# Tuning an antibody Fv against a Bacillota RNA pyrophosphohydrolase

The target is an RNA pyrophosphohydrolase from Bacillota. The site lies near the C-terminal end of the sequence shown, on two helical stretches and the adjoining loops.

Target sequence: MYPNYRISVEIILLHEGKVLLTKRAPHCKVAPNVWNVPAGKIKYDEIPIQGMYREAKEEINLDVELLEELSVRNIKSKSGDEDIYRVVFTYLVKPKNDDISSLKLNDEHSEYAWITKEDLDNPKYETLHDDIRKILLTKVFK

Starting Fv: VH: QVQLQESGPGLVKPSQTLSLTCSFSGFSLEYGGPAVGWIRQPSGKGLEWLAYINYDSKKFYNPSLKSRLTISKDTSKNQVSLKITSVTAADTAVYFCARFRETAFNYWGQGTLVTVSS VL: DIQMTQSTSSLSASVGDRVTITCRASQRVDEKFAWYQQKPGKAVKLLIYYADVLRSGVPSRFSGSGSGTDYTLTISSLQQEDFATYFCQQSKDNTVTFGQGTKLEIK

Predicted structure:
Amino acid sequence: MYPNYRISVEIILLHEGKVLLTKRAPHCKVAPNVWNVPAGKIKYDEIPIQGMYREAKEEINLDVELLEELSVRNIKSKSGDEDIYRVVFTYLVKPKNDDISSLKLNDEHSEYAWITKEDLDNPKYETLHDDIRKILLTKVFK
Amino acid sequence: QVQLQESGPGLVKPSQTLSLTCSFSGFSLEYGGPAVGWIRQPSGKGLEWLAYINYDSKKFYNPSLKSRLTISKDTSKNQVSLKITSVTAADTAVYFCARFRETAFNYWGQGTLVTVSS
Amino acid sequence: DIQMTQSTSSLSASVGDRVTITCRASQRVDEKFAWYQQKPGKAVKLLIYYADVLRSGVPSRFSGSGSGTDYTLTISSLQQEDFATYFCQQSKDNTVTFGQGTKLEIK
Repeated sequence: MYPNYRISVEIILLHEGKVLLTKRAPHCKVAPNVWNVPAGKIKYDEIPIQGMYREAKEEINLDVELLEELSVRNIKSKSGDEDIYRVVFTYLVKPKNDDISSLKLNDEHSEYAWITKEDLDNPKYETLHDDIRKILLTKVFK
Repeated sequence: QVQLQESGPGLVKPSQTLSLTCSFSGFSLEYGGPAVGWIRQPSGKGLEWLAYINYDSKKFYNPSLKSRLTISKDTSKNQVSLKITSVTAADTAVYFCARFRETAFNYWGQGTLVTVSS
Repeated sequence: DIQMTQSTSSLSASVGDRVTITCRASQRVDEKFAWYQQKPGKAVKLLIYYADVLRSGVPSRFSGSGSGTDYTLTISSLQQEDFATYFCQQSKDNTVTFGQGTKLEIK
């Protein structure tokens, strides 16, 4: 018997030495008001890198270029009494042509911020999960 | 601004239970990875970790002391409590509470002295 | 249990010196490693976490290195305010152990 895994991508967008975070809107059913990186599940017949480009366009309305594949990890969470298993692909990207003029959040996000390494100690971003913090601190803000 | 403050009895008689409370502010112990824990330091000695409790309510204890320790949290009050049963003079120390995150205790209280004496 | 050994309990140095403090773990701890500073009458301060990541606000003269079992804290040019006791710490497997400390004193 093979387990069911959900496949997700995470986008670490680097621009002028800063990384983009987005805050989940208050009306979200899951994790309202939580800071994250742009992220989403892949679709049928989509490999992770294709999902990354699509999610960048859907979540923040930007075309991006791949810089590096930073991480593949599995995570386990709960939905009610059920365990949910995911494989998560994390990509380091930059804006195509260094152009962020079209940056626009979808309605699942209430705000965004461009952060430095020092900002990770700011209480404003306390909801950013340790998995993302570790990737930023050890692989991006070296 | 992250802050933690210890409160405790100051003086405890041998064989009694030591109860400590950590009141914290500037973060939530319900999401995102943080934990709150306890470390003690006898006068002139090193640091000894006692326990911590995660945002997801998992509890972790120093194995050599586990049978005497109980940690709990009350997230509505932003408090973490530690009990140490059957205290002796060896439990005399300054007790710190601290926030654990990303491999380390990144914010510490100022500490509270607890003396075990008849 | 993972034992953390700081082989030097006390070290004398002068302002401007390059200082190295070492710590050895009894088994592999990799990135689950940190360094702290403690001064008398002051709160304990985190300096380095994830073995080599400098905490925001800590002066750049501090650095951490090492992997596996052997770790080093380096102060590249010692300042007056750096005279303190330094502790290493592991956090592998959801348990925490501190080294016994290295006291850095004025020569």

All structures and outcomes here are computational estimates, and none has been measured. Numbering runs sequentially along each chain. Antibody residues carry a VH or VL label, and unlabelled residues are the target's. Each variant is built on, and compared with, the best design so far, called the template.

## CDR-H1 and CDR-L1

The first mutation is VH Gly32→Glu. The starting Fv cannot be placed reliably on the target, so the glycine has no contacts to describe. The variant ranks far better and becomes the template. VH Glu32 hydrogen-bonds to target His129 and rests against it, a foothold that may help settle the complex.

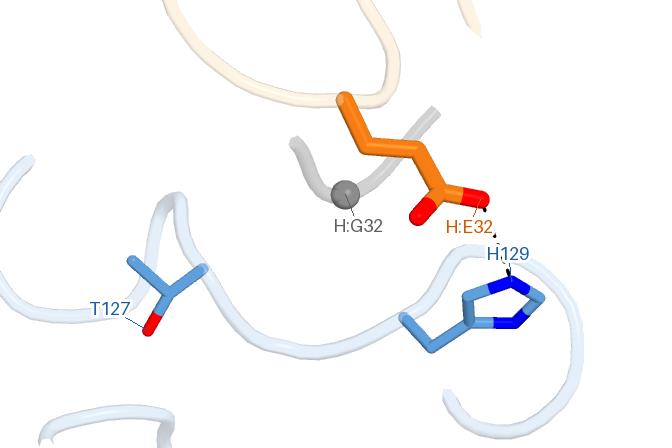
VH Gly32→Glu near target Thr127 and His129, with the old residue in gray, the new one in orange and target residues in blue. Dashes in these pictures mark polar contacts in a single prediction; some don't hold up in repeat predictions, and the text doesn't count them.

Next comes VH Ser28→Asn + VL Glu31→Asp. The serine has no stable contact, while the glutamate lies against target Lys134 in a salt bridge. The modelled interface improves, and both mutations are carried forward. VH Asn28 still has no steady partner, VL Asp31 keeps the salt bridge, and VL Lys32 now sits near the like-charged Lys134. These contacts don't explain the gain.

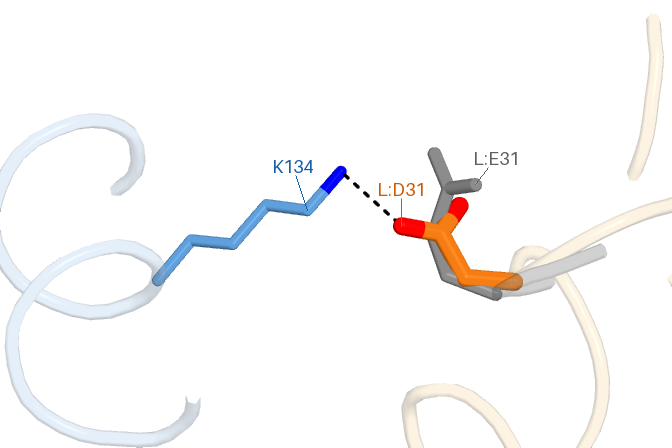
VL Glu31→Asp beside target Lys134.

VH Gly33→Thr replaces a glycine that only grazes target Asp130. This ranks worse and is dropped. The threonine finds no lasting contact, and VH Tyr31 loses its hydrogen bond and packing with Glu126. A β-branched residue may distort a loop shape that glycine permits.

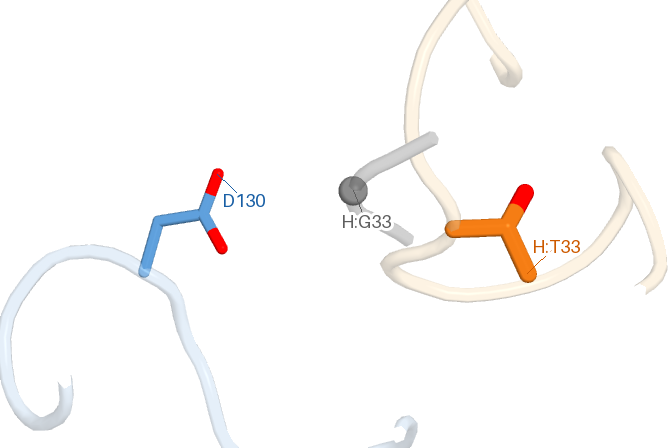
VH Gly33→Thr near target Asp130.

## Around target Glu126 and along CDR-L2

In VH Tyr31→Asn + VH Arg99→Gln + VL Ser56→Thr, the outgoing tyrosine hydrogen-bonds to target Glu126 and lies against it and Thr127. The arginine forms a salt bridge with Glu126, and the serine touches Glu118 and Asp121. The variant is far inferior by the score. Neither new VH residue holds a contact, and VH Arg101 also loses its salt bridge to Glu126. VL Thr56 still touches Glu118 and hydrogen-bonds to Asp121, so the losses around Glu126 are the likelier cause.

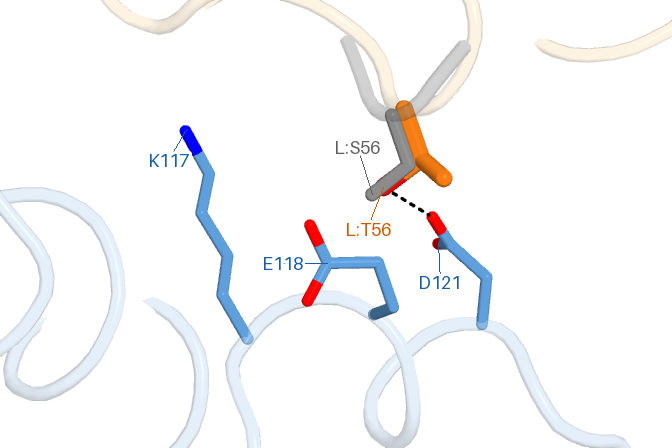
VL Ser56→Thr with target Lys117, Glu118 and Asp121.

VL Tyr50→Asp swaps out a ring that rests on target Lys134 and Thr138. The modelled interface deteriorates sharply, leaving no dependable binding orientation. An acid near a lysine sounds attractive, but aspartate probably cannot replace the ring's broad packing surface.

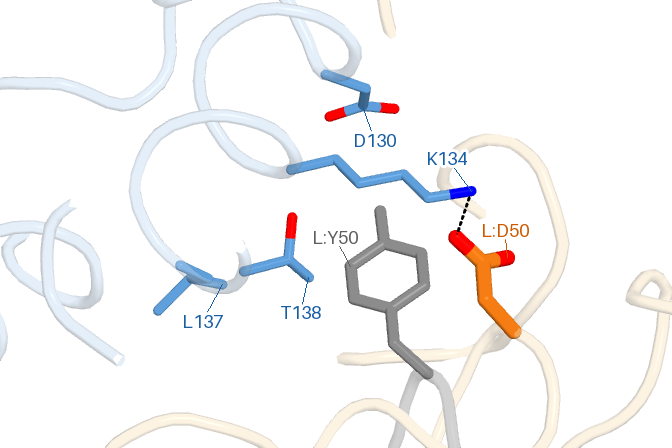
VL Tyr50→Asp among target Asp130, Lys134, Leu137 and Thr138.

VH Tyr31→Val removes the ring that covers target Glu126 and Thr127 and hydrogen-bonds to the former. The ranking is essentially unchanged, so the template stays. Valine still packs against Glu126, suggesting that a nonpolar contact suffices here without the hydrogen bond.

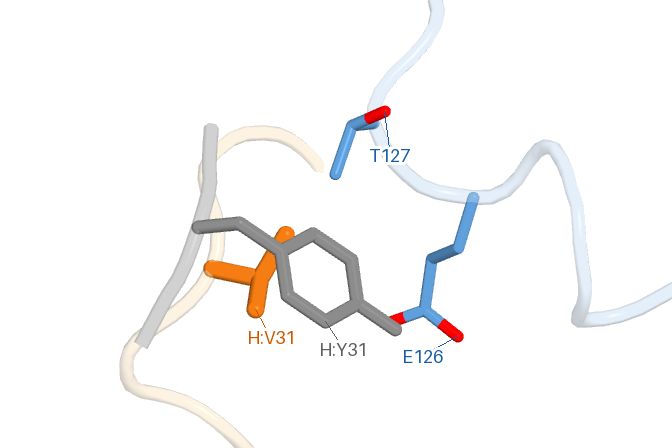
VH Tyr31→Val beside target Glu126 and Thr127.

## CDR-H3 and the surrounding loops

VH Arg101→His + VL Val53→Tyr changes both chains. The arginine hydrogen-bonds to the backbone of target Glu126 and Leu128 and forms salt bridges with Glu126 and Asp130, despite having Arg133 nearby. The valine sits on Leu137. The pair ranks far worse, and no reliable complex is predicted. Histidine lacks arginine's reach and dependable charge, and tyrosine may crowd Leu137, but the effects cannot be separated.

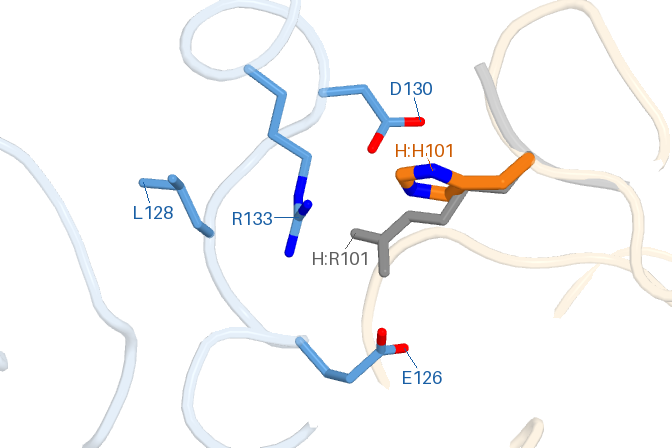
VH Arg101→His, overlaid on the template's pose, with target Glu126, Leu128, Asp130 and Arg133.

VL Ser56→Ile enlarges the residue touching target Glu118 and Asp121. It is expected neither to help nor to hurt, and is not kept. Isoleucine reaches Lys117 as well, but VL Leu54 loses its backbone hydrogen bond to that lysine and VL Tyr50 slips off Thr138. The gain and losses plausibly cancel.

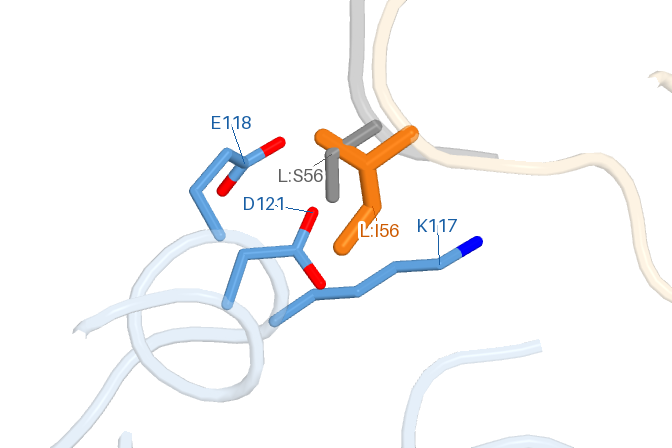
VL Ser56→Ile with target Lys117, Glu118 and Asp121.

In VH Gly33→Glu + VH Glu102→Tyr, the original glycine skims target Asp130, while the original glutamate lies against Arg133 and the like-charged Asp130. The modelled interaction gets much weaker, and the Fv's placement becomes uncertain. Any relief of repulsion may be outweighed by the added bulk or the loss of glycine's flexibility.

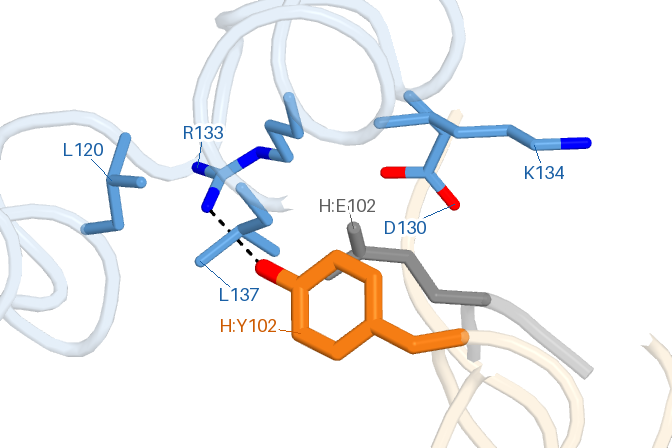
VH Glu102→Tyr among target Leu120, Asp130, Arg133, Lys134 and Leu137.

VH Arg101→Lys keeps the charge of the residue that engages the target loop's backbone and the acids Glu126 and Asp130. The mutation is expected to hurt. Lysine retains the Asp130 salt bridge and stays near Arg133, but loses the backbone hydrogen bonds and the Glu126 bridge. Charge alone seems insufficient, probably because arginine's guanidinium can reach several acceptors at once.

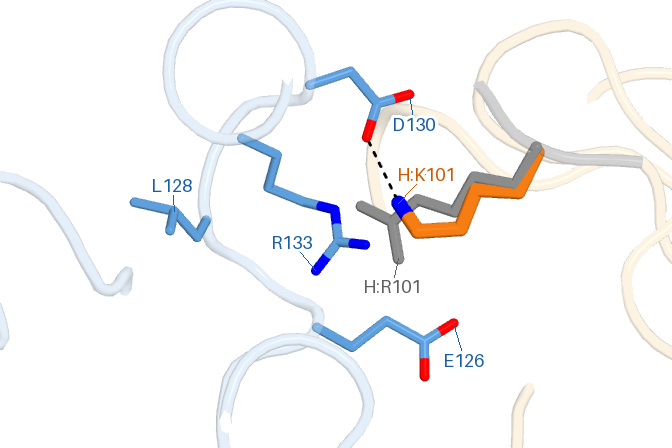
VH Arg101→Lys with target Glu126, Leu128, Asp130 and Arg133.

VH Tyr31→Val + VH Thr103→Glu replaces the tyrosine on target Glu126 and Thr127, along with a threonine that has no consistent contact. It ranks about level with the template, which is retained. Valine touches both of the tyrosine's partners, and the glutamate finds none. VH Arg99 and VH Arg101 both lose their salt bridges to Glu126, while VL Lys32 is no longer close to Lys134. Those bridges may therefore matter less than the backbone hydrogen bonds of VH Arg101.

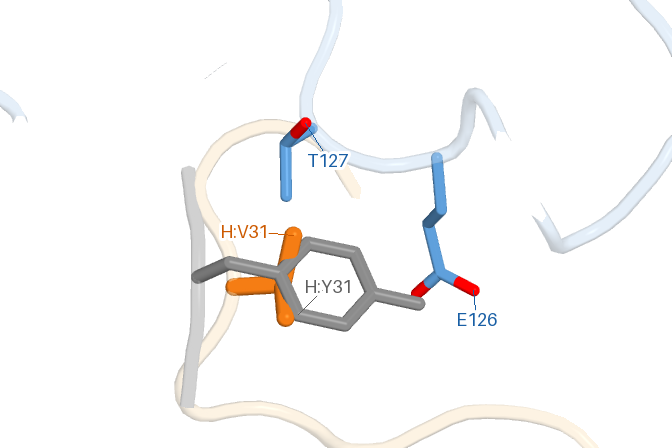
VH Tyr31→Val next to target Glu126 and Thr127.

VH Arg101→Tyr + VL Leu54→Glu alters the arginine that contacts target Glu126, Leu128 and Asp130, plus a leucine whose backbone hydrogen-bonds to Lys117. This variant ranks far worse, with no trustworthy docked arrangement. Tyrosine probably cannot reproduce the arginine's polar network, though the VL mutation may contribute too.

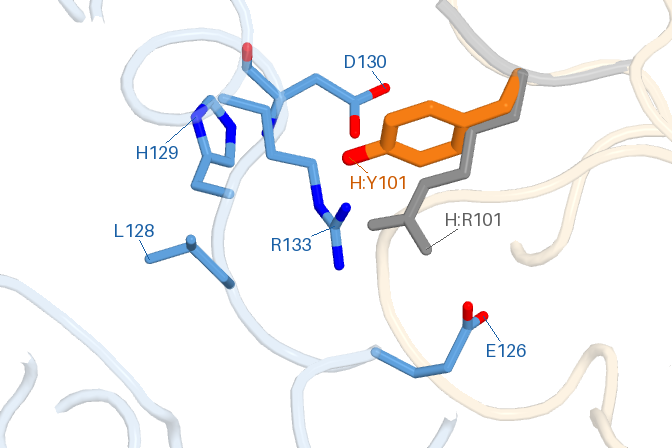
VH Arg101→Tyr, overlaid on the template's pose, with target Glu126, Leu128, His129, Asp130 and Arg133.

## Facing target Asp130, Arg133 and Lys134

Now take VH Glu102→Arg + VL Tyr50→Gly + VL Leu54→Glu. In the template, the glutamate meets target Asp130 and Arg133, the tyrosine covers Lys134 and Thr138, and the leucine's backbone bonds to Lys117. The modelled interface deteriorates greatly, and its geometry can no longer be predicted with confidence. Losing the ring is a likely cause, given the result for VL Tyr50→Asp, and the new arginine could also repel Arg133.

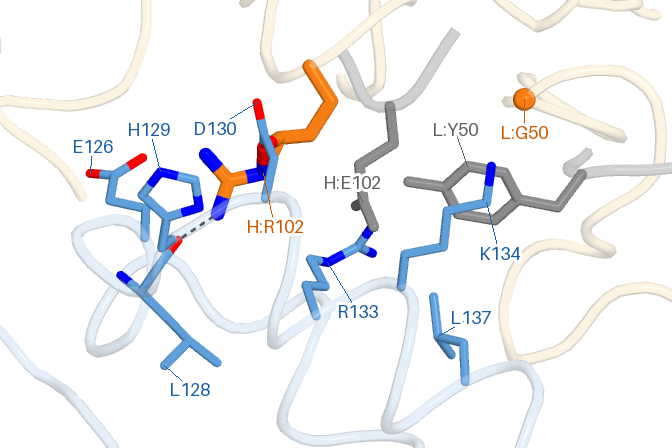
VH Glu102→Arg and VL Tyr50→Gly near target residues including Asp130, Arg133, Lys134 and Leu137.

VH Glu32→Thr + VH Glu102→Gln + VL Tyr50→Thr introduces neutral polar side chains. In the current template, VH Glu32 only brushes target Glu126 and His129, VH Glu102 lies on Asp130 and Arg133, and VL Tyr50 on Lys134 and Thr138. By the score, the variant is far inferior. The Fv shifts, with VH Thr32 touching Thr127 and pairing backbone to backbone with Asp130. VH Gln102 just reaches Asp130 and Leu137, and VL Thr50 has no stable contact. VH Tyr31 leaves Glu126 for target Ala31, VH Tyr55 meets His129, and VH Arg101 loses its bond to the Leu128 backbone. The new contacts apparently fail to make up for the old ones.

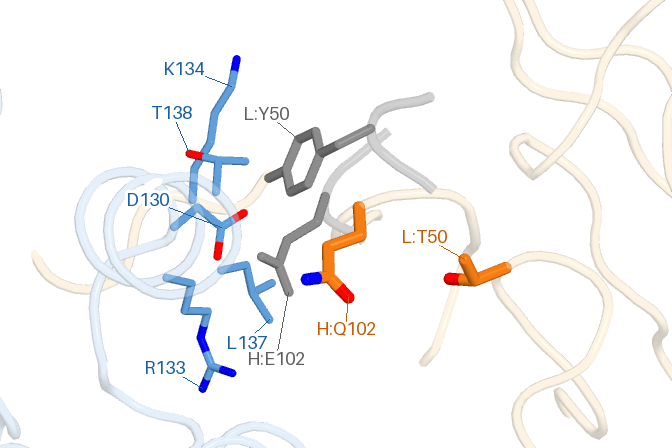
VH Glu102→Gln and VL Tyr50→Thr with target Asp130, Arg133, Lys134, Leu137 and Thr138.

VH Tyr31→Ile + VH Pro34→Met + VH Glu102→Asp replaces the tyrosine on target Glu126 and Thr127, a proline with no steady partner, and the glutamate against Asp130 and Arg133. The modelled interaction gets stronger, and this becomes the template. VH Ile31 keeps the tyrosine's packing, and VH Met34 adds contact with Glu126. VH Asp102, still near Asp130, forms a salt bridge with Arg133. VL Val53 also reaches Thr138, while both arginine bridges to Glu126 disappear. Extra packing and a better-placed acid are plausible reasons, but no single mutation can take the credit.

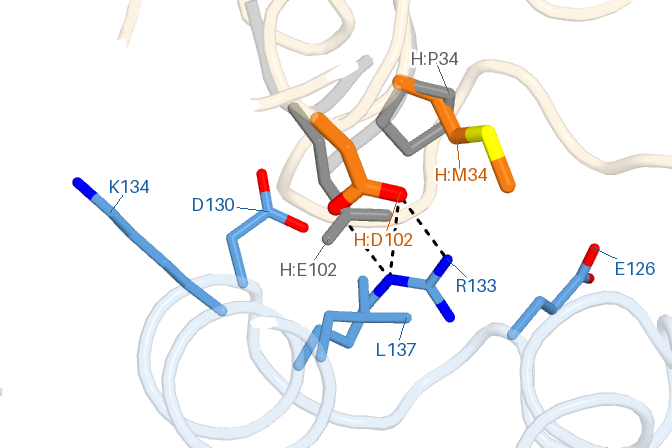
VH Glu102→Asp and VH Pro34→Met with target Glu126, Asp130, Arg133, Lys134 and Leu137.

## The interface as a whole

That variant is the best overall, ranking far better than the start with a confidently predicted interface. It carries VH Ser28→Asn + VH Tyr31→Ile + VH Gly32→Glu + VH Pro34→Met + VH Glu102→Asp + VL Glu31→Asp.

Final Fv: VH: QVQLQESGPGLVKPSQTLSLTCSFSGFNLEIEGMAVGWIRQPSGKGLEWLAYINYDSKKFYNPSLKSRLTISKDTSKNQVSLKITSVTAADTAVYFCARFRDTAFNYWGQGTLVTVSS VL: DIQMTQSTSSLSASVGDRVTITCRASQRVDDKFAWYQQKPGKAVKLLIYYADVLRSGVPSRFSGSGSGTDYTLTISSLQQEDFATYFCQQSKDNTVTFGQGTKLEIK

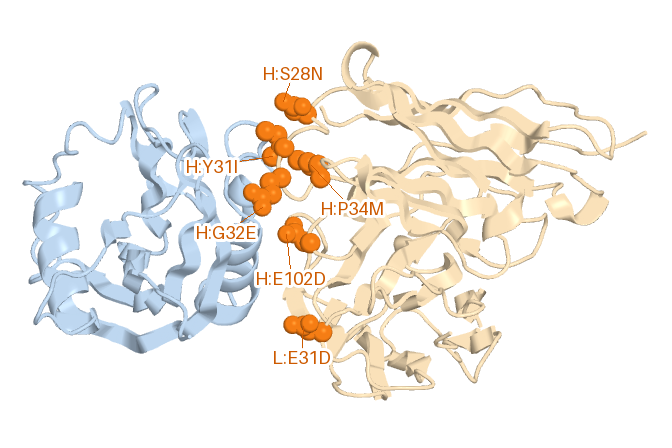
The final complex, with the target in pale blue, the Fv in pale orange and side chains that differ from the start as orange spheres.

The predictions favor arginine at VH 101 to engage the target loop's backbone and Asp130, tyrosine at VL 50 to cover Lys134 and Thr138, and glutamate at VH 32 to hydrogen-bond with His129. VH 31 appears to need packing surface against Glu126, whether aromatic or aliphatic.

With support only from combined mutations, they also favor methionine at VH 34 and short acids at VH 102 and VL 31, facing Arg133 and Lys134 respectively. Around these, VL Tyr49 and VL Val53 cover Leu137, and VL Asp52 pairs with Lys142.

The predictions argue against replacing VH Arg101, even with lysine, shrinking VL Tyr50, or giving up the glycine at VH 33. Salt bridges to Glu126 look expendable, provided the nonpolar packing and the hydrogen bonds to the target's backbone remain.